Scientist: How does a small protein satisfy exposed backbone groups while covering greasy side chains set among charges? That is the problem posed by this stress-response A/B barrel domain-containing protein from leotiomyceta.

Target: MQEDVSGDVRDRLITSSPSSPRDQQHPFTITNTRYDNLHKALVPQEEVKAICDAMLGLKEKCIQPTSQQQYVKSMVGGLENSPEGLQDGITHVFVAEFESAEDREYYLHKDPAHLAFVQEAGKVALKVRVVDFTPGAF

Starting minibinder: GPRYYHVIPLVNTMPEPSEEDKKELIRAAGKLSPDEVIEVALAIRELLRKEVSYEEARKIIAERFPDYPDEALTILRTVYKAMGVI

Computed backbone of the complex, before any changes:
């Protein structure tokens, strides 16, 4: 039996499912296969997860060559979840913390783990913004 | 001493479309083959990454997919709407 109808949507109202888990119950809910293909191409979930994990992993992988020690003080991140609706399309946020401007400069411009990450993330992220601050500096 | 914070807000995925917009995407995508759906989606993703305006994206998409322009344009509009471009 074919998984999909040949591109023909028969107006079955296949999305009239209740909000319950029953929405996932039948393997022959054929109306979502083309949408699943569309969604996977637009939202590459495996690749997004991979760059999120890789970003967090930079805390361990970024090493100062002079001390041979980790120098990223913290790296945290996650899905934005603001209830106010002012996120302007942002879906994820990450925050890195450094103890010195020298460490930040090395991270941004020289650290090979970070530079390799930037190349891989650039293939996945739709848009990247960057802001930096020092607490209390206004 | 003070710490240095490097904040990276990203747009990694499409925000969830409204239920009405999902139905439109399902209907338009359902008229295409799997390969055609993927080609349209990848073209739209490239346009989003390059920050192409909706007006220009419509012209590019219609020219690139002349065999199913209405379906491709529906997908484009609905995706751009979900992304907040329009």

Colleague: Every structure and outcome here is a model's prediction, plausible but unmeasured. Each variant changes the best binder so far, the parent.

Scientist: Take methionine 14 to valine, aspartate 35 to lysine and arginine 49 to lysine. Methionine grazes target His39 and Val43, aspartate has no steady partner, and arginine meets Gly122 and Leu126. Would this bind less well?

Colleague: No, it is predicted to bind better, and becomes the parent. Binder Val14 rests against target Leu42, possibly helping, while binder Lys49 keeps arginine's contacts. No single change can claim the gain.

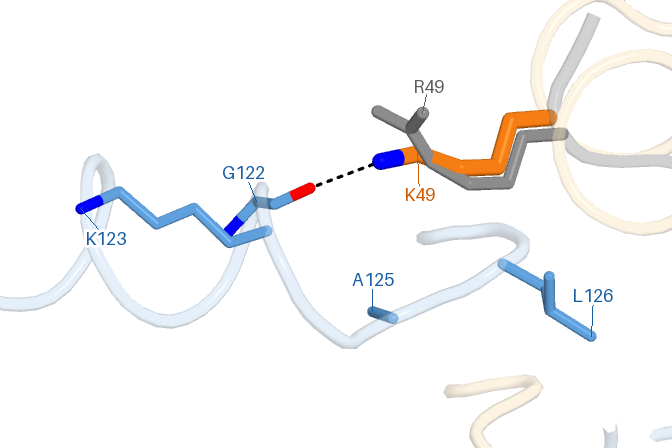
Arginine 49 to lysine near target Gly122 and Leu126, with the old side chain gray, the new orange and the target blue. The close-ups each come from a single predicted structure, whose polar contacts are dashed; the description keeps to bonds found in a majority of the models.

Scientist: Tyrosine 5 to serine and histidine 6 to glutamate? Tyrosine covers target Val95, Phe133 and Pro135; histidine touches Leu108 and hydrogen-bonds to Asp132. Tighter or looser?

Colleague: Far looser, in the model. Backbone pairing survives, but packing shrinks and glutamate puts negative charge beside target Asp132. Both probably hurt.

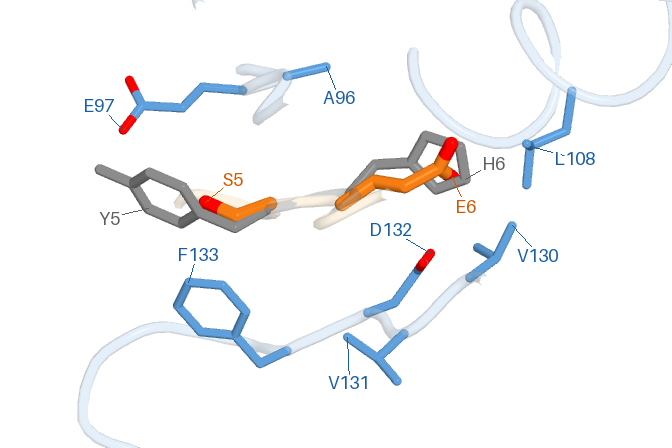
Histidine 6 to glutamate and tyrosine 5 to serine near target Asp132 and Phe133.

Scientist: How would tyrosine 4 to tryptophan, lysine 22 to arginine and methionine 83 to leucine affect engagement? The originals touch target Ala101 and Arg104, Tyr35, and faintly Leu126, respectively.

Colleague: Predicted engagement weakens greatly. Tryptophan and arginine keep similar partners, leucine leaves target Leu126, and a hydrogen bond to His92 disappears elsewhere. The culprit is unclear.

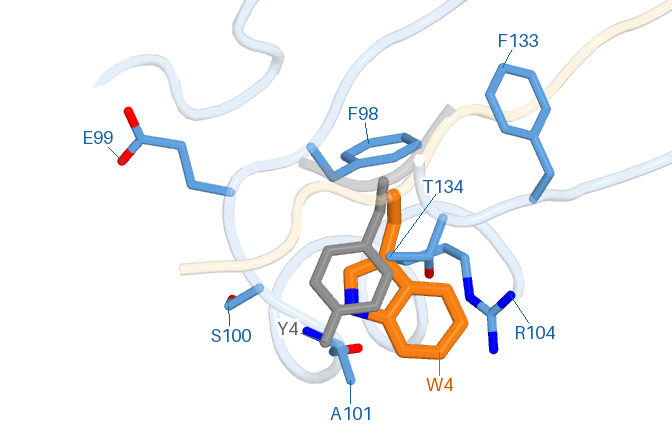
Tyrosine 4 to tryptophan near target Ala101 and Arg104.

Scientist: What's the verdict on proline 2 to leucine, alanine 29 to serine and leucine 48 to asparagine? Proline skims target Thr134, alanine touches Arg34, and leucine meets Leu126.

Colleague: Unfavourable, with much weaker predicted binding. The model cannot place this binder reliably, so blaming the new polar groups is only a guess.

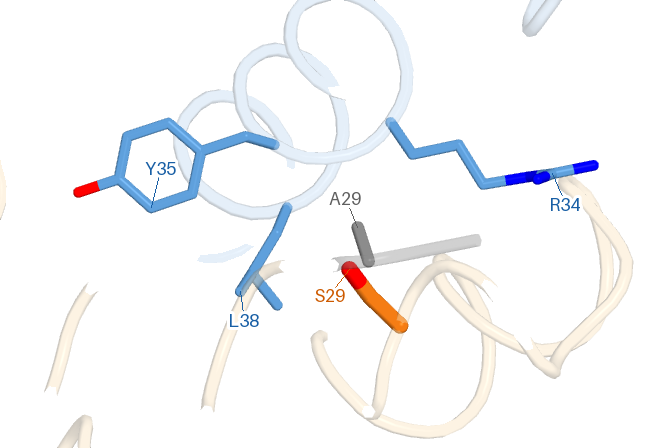
Alanine 29 to serine near target Arg34 and Tyr35.

Scientist: Consider tyrosine 4 to tryptophan with arginine 45 to lysine and isoleucine 75 to tyrosine. Tyrosine lies against target Arg104, arginine hydrogen-bonds to the Leu42 and Val124 backbones, and isoleucine touches Leu38. Would it bind less well?

Colleague: Yes, far less well by prediction, with no dependable arrangement to inspect. Tryptophan is common to two setbacks, but never appears alone.

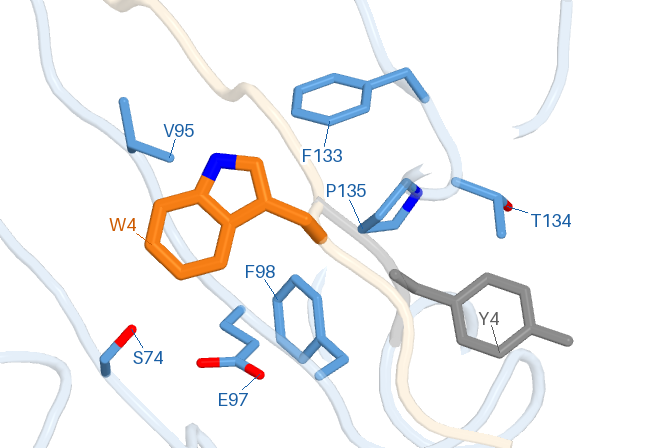
Tyrosine 4 to tryptophan near target Phe98 and Phe133.

Scientist: Asparagine 12 to leucine? Asparagine sits against target Val48 and hydrogen-bonds to His92. Tighter or looser?

Colleague: Tighter, the model says, making this the parent. Leucine gives up that hydrogen bond, still touches target Val48 and His92, and reaches Ala125. Nonpolar packing apparently outweighs the lost bond.

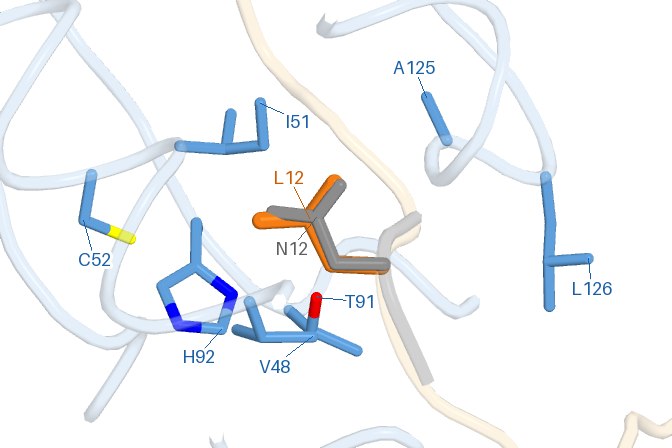
Asparagine 12 to leucine near target Val48, His92 and Ala125.

Scientist: How would tyrosine 4 to asparagine, leucine 10 to arginine and valine 37 to alanine alter engagement? Tyrosine spans target Phe98 to Ala101, leucine meets Phe94 and Val128, and valine touches Arg34, Asn37 and Leu38.

Colleague: Modelled engagement drops sharply. Asparagine hydrogen-bonds to target Arg104 but covers less, arginine brings charge against Phe94 and Val128, and alanine hardly reaches its neighbours. Any could contribute.

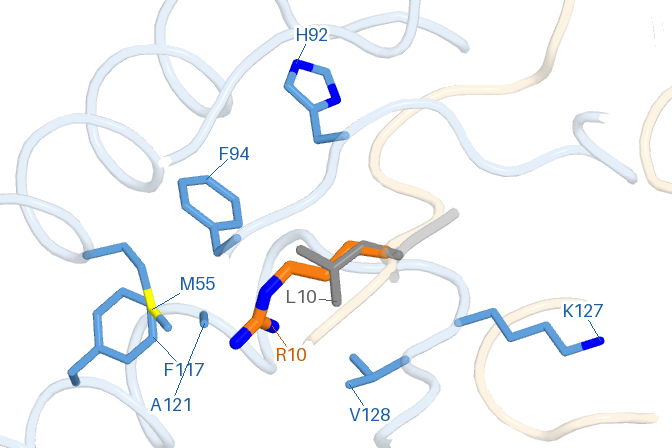
Leucine 10 to arginine near target Phe94 and Val128.

Scientist: Your verdict on glycine 30 to aspartate and proline 34 to asparagine? Glycine brushes target Arg34, and proline rests against it.

Colleague: Favourable: predicted binding improves, and both carry forward. Asparagine hydrogen-bonds to target Asn37, while aspartate only grazes Arg34. The bond may help, though neither change is isolated.

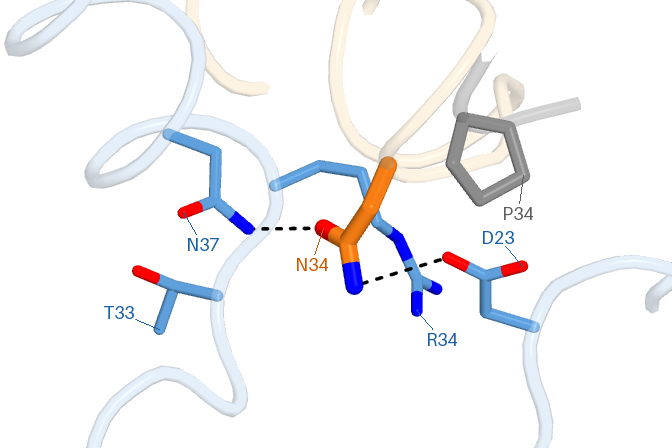
Proline 34 to asparagine near target Arg34 and Asn37.

Scientist: Would glutamate 16 to methionine bind less well? Glutamate only skirts target Tyr35 and His39.

Colleague: No, about as well in the model, so the parent stays. Methionine is equally peripheral, presumably burying little.

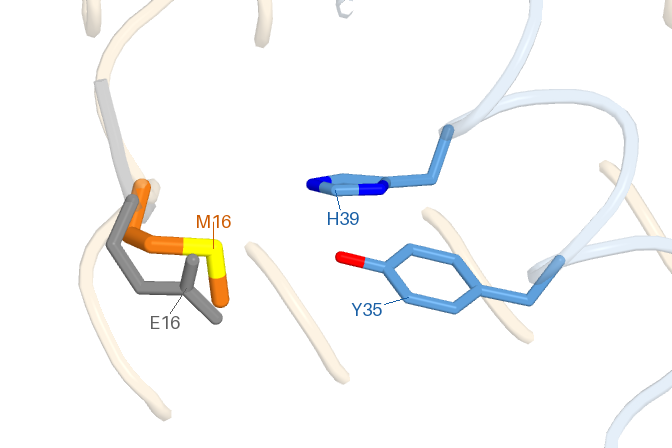
Glutamate 16 to methionine near target Tyr35 and His39.

Scientist: Leucine 10 to serine, arginine 45 to valine and valine 79 to tryptophan? Leucine contacts target Phe94 and Val128, arginine bonds to the Leu42 and Val124 backbones, and valine touches Leu42. Tighter or looser?

Colleague: Much looser, as computed. Tryptophan still meets target Leu42, but serine loses leucine's packing and valine cannot replace arginine's hydrogen bonds. Either loss could matter.

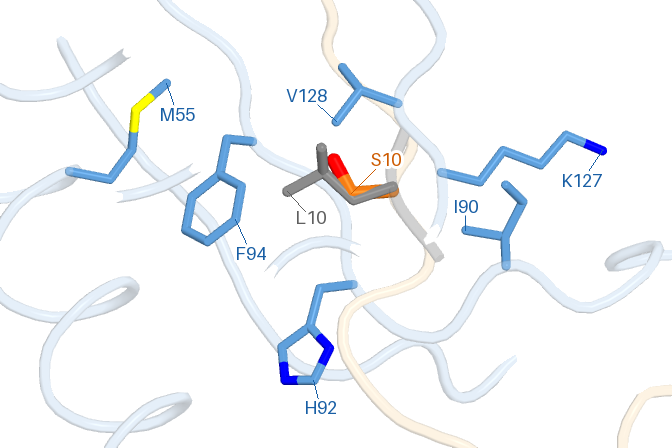
Leucine 10 to serine near target Phe94 and Val128.

Scientist: How would glutamate 51 to aspartate change engagement? Glutamate lies at the fringe of target Lys127 and Arg129.

Colleague: Predicted engagement is essentially unchanged. Aspartate only brushes target Lys127; there was seemingly no firm salt bridge to lose.

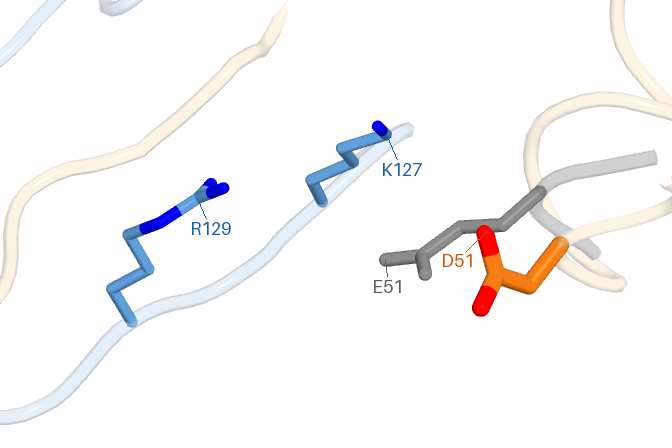
Glutamate 51 to aspartate near target Lys127 and Arg129.

Scientist: And the verdict on valine 37 to glutamate? Valine nestles against target Arg34, Asn37 and Leu38.

Colleague: Unfavourable, with far weaker modelled binding. Glutamate gains a salt bridge to target Arg34 and a hydrogen bond to Leu38's backbone, yet the binder's Asn34 loses its bond to target Asn37. Stripping water from a charge here probably costs more than it returns.

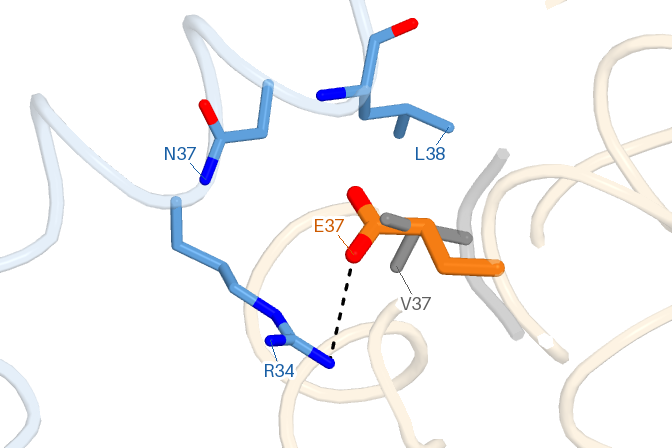
Valine 37 to glutamate near target Arg34, Asn37 and Leu38.

Scientist: Would tyrosine 4 to phenylalanine with valine 7 to tyrosine bind less well? The original tyrosine spans target Phe98 to Ala101; valine touches Val95, Val131 and Phe133.

Colleague: No, about as well by prediction, and the parent stands. Phenylalanine keeps those contacts, suggesting the hydroxyl is dispensable. The new tyrosine trades target Phe133 for Val93.

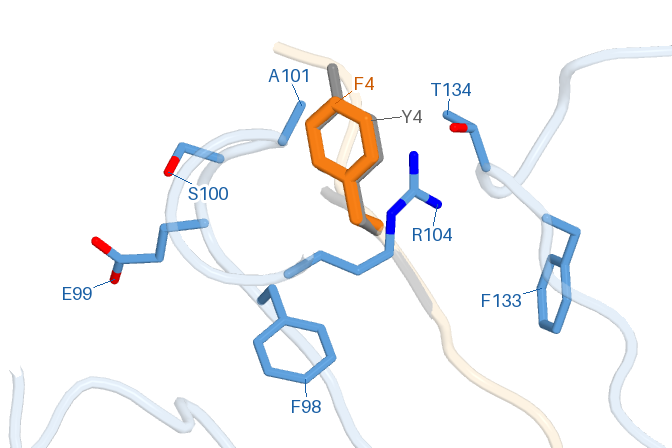
Tyrosine 4 to phenylalanine near target Phe98, Ala101 and Arg104.

Scientist: Leucine 10 to glutamate, alanine 29 to leucine and leucine 32 to aspartate? The first meets target Phe94 and Val128, alanine touches Arg34, and the last grazes it. Tighter or looser?

Colleague: Far looser, the model predicts. The new leucine and aspartate form backbone hydrogen bonds to target Arg34, but glutamate sets charge against Phe94 and Val128. Every polar replacement at binder position 10 accompanies a large drop, though always alongside other changes.

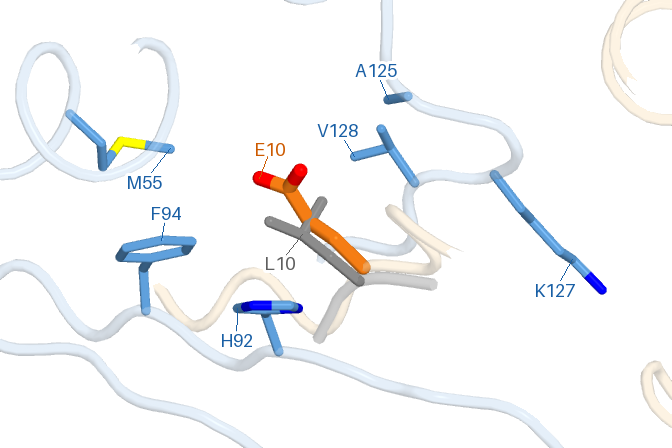
Leucine 10 to glutamate near target Phe94 and Val128.

Scientist: How would valine 14 to glutamine affect engagement? Valine leans on target Leu42.

Colleague: Computed engagement holds about level. Glutamine also touches target Leu42, perhaps through its nonpolar stem. The parent is retained.

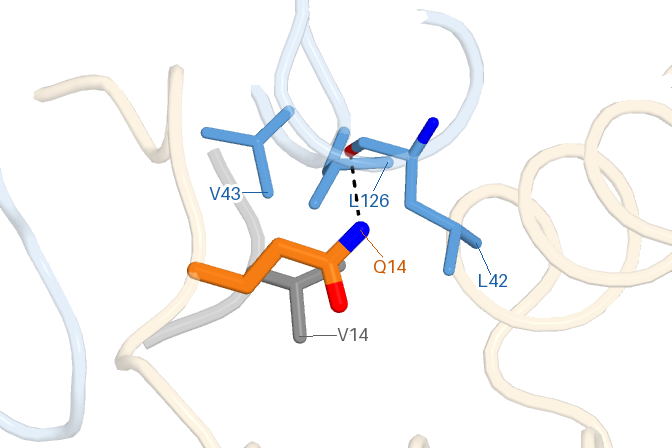
Valine 14 to glutamine near target Leu42.

Scientist: What's the verdict on valine 7 to proline? Valine contacts target Val95, Val131 and Phe133, pairing with Val131's backbone.

Colleague: Neutral: predicted binding is about the same, so valine stays. Proline keeps that packing and a backbone bond to target Val131, necessarily through its carbonyl, since it lacks an amide hydrogen.

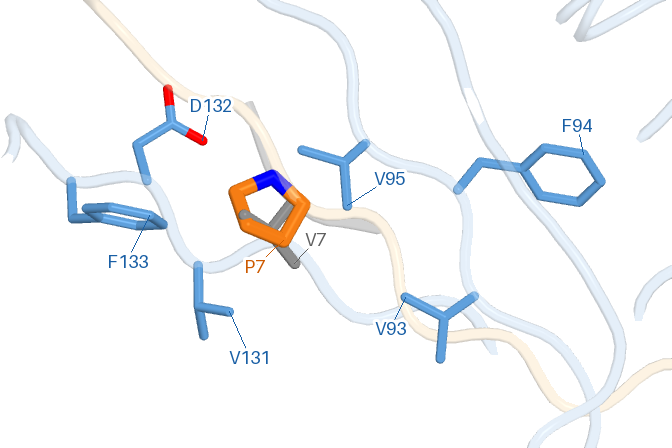
Valine 7 to proline near target Val95, Val131 and Phe133.

Scientist: Which design comes out best overall?

Colleague: The standing parent, predicted to bind far better than the start, with a confidently modelled interface. It carries binder Leu12, Val14, Asp30, Asn34, Lys35 and Lys49.

Final sequence: GPRYYHVIPLVLTVPEPSEEDKKELIRAADKLSNKEVIEVALAIRELLKKEVSYEEARKIIAERFPDYPDEALTILRTVYKAMGVI

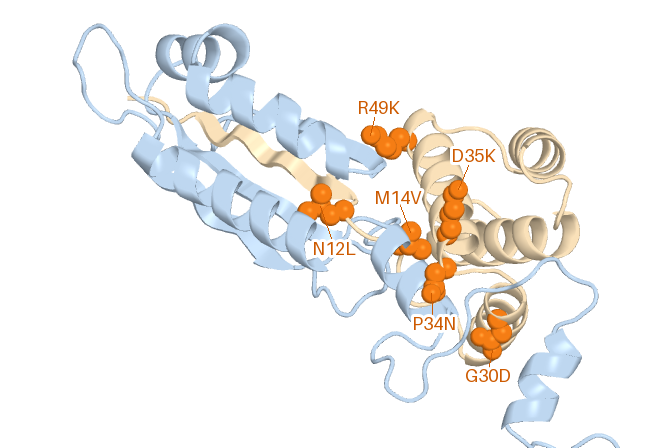
The whole final complex, target pale blue and binder pale orange, with side chains that differ from the start as orange spheres.

Scientist: So what does this target want?

Colleague: The predictions favor a binder strand, residues 4 to 11, pairing with target backbone on both sides. Along it, they favor tyrosine or phenylalanine at 4, Tyr5 over target Phe133, histidine at 6 beside target Asp132, and leucine at 10 against target Phe94 and Val128. Just beyond, leucine beats asparagine at 12.

On the binder's helices, they favor small, nonpolar Val37 against target Leu38, Arg45 reaching target backbone, and possibly Asn34 bonding to target Asn37. Binder positions 7, 14, 16 and 51 tolerate the changes tried. The clearest thing to avoid is glutamate at 37, salt bridge or not. Polar residues at 10, acid at 6 and tryptophan at 4 are also suspect, though only on evidence from combined changes.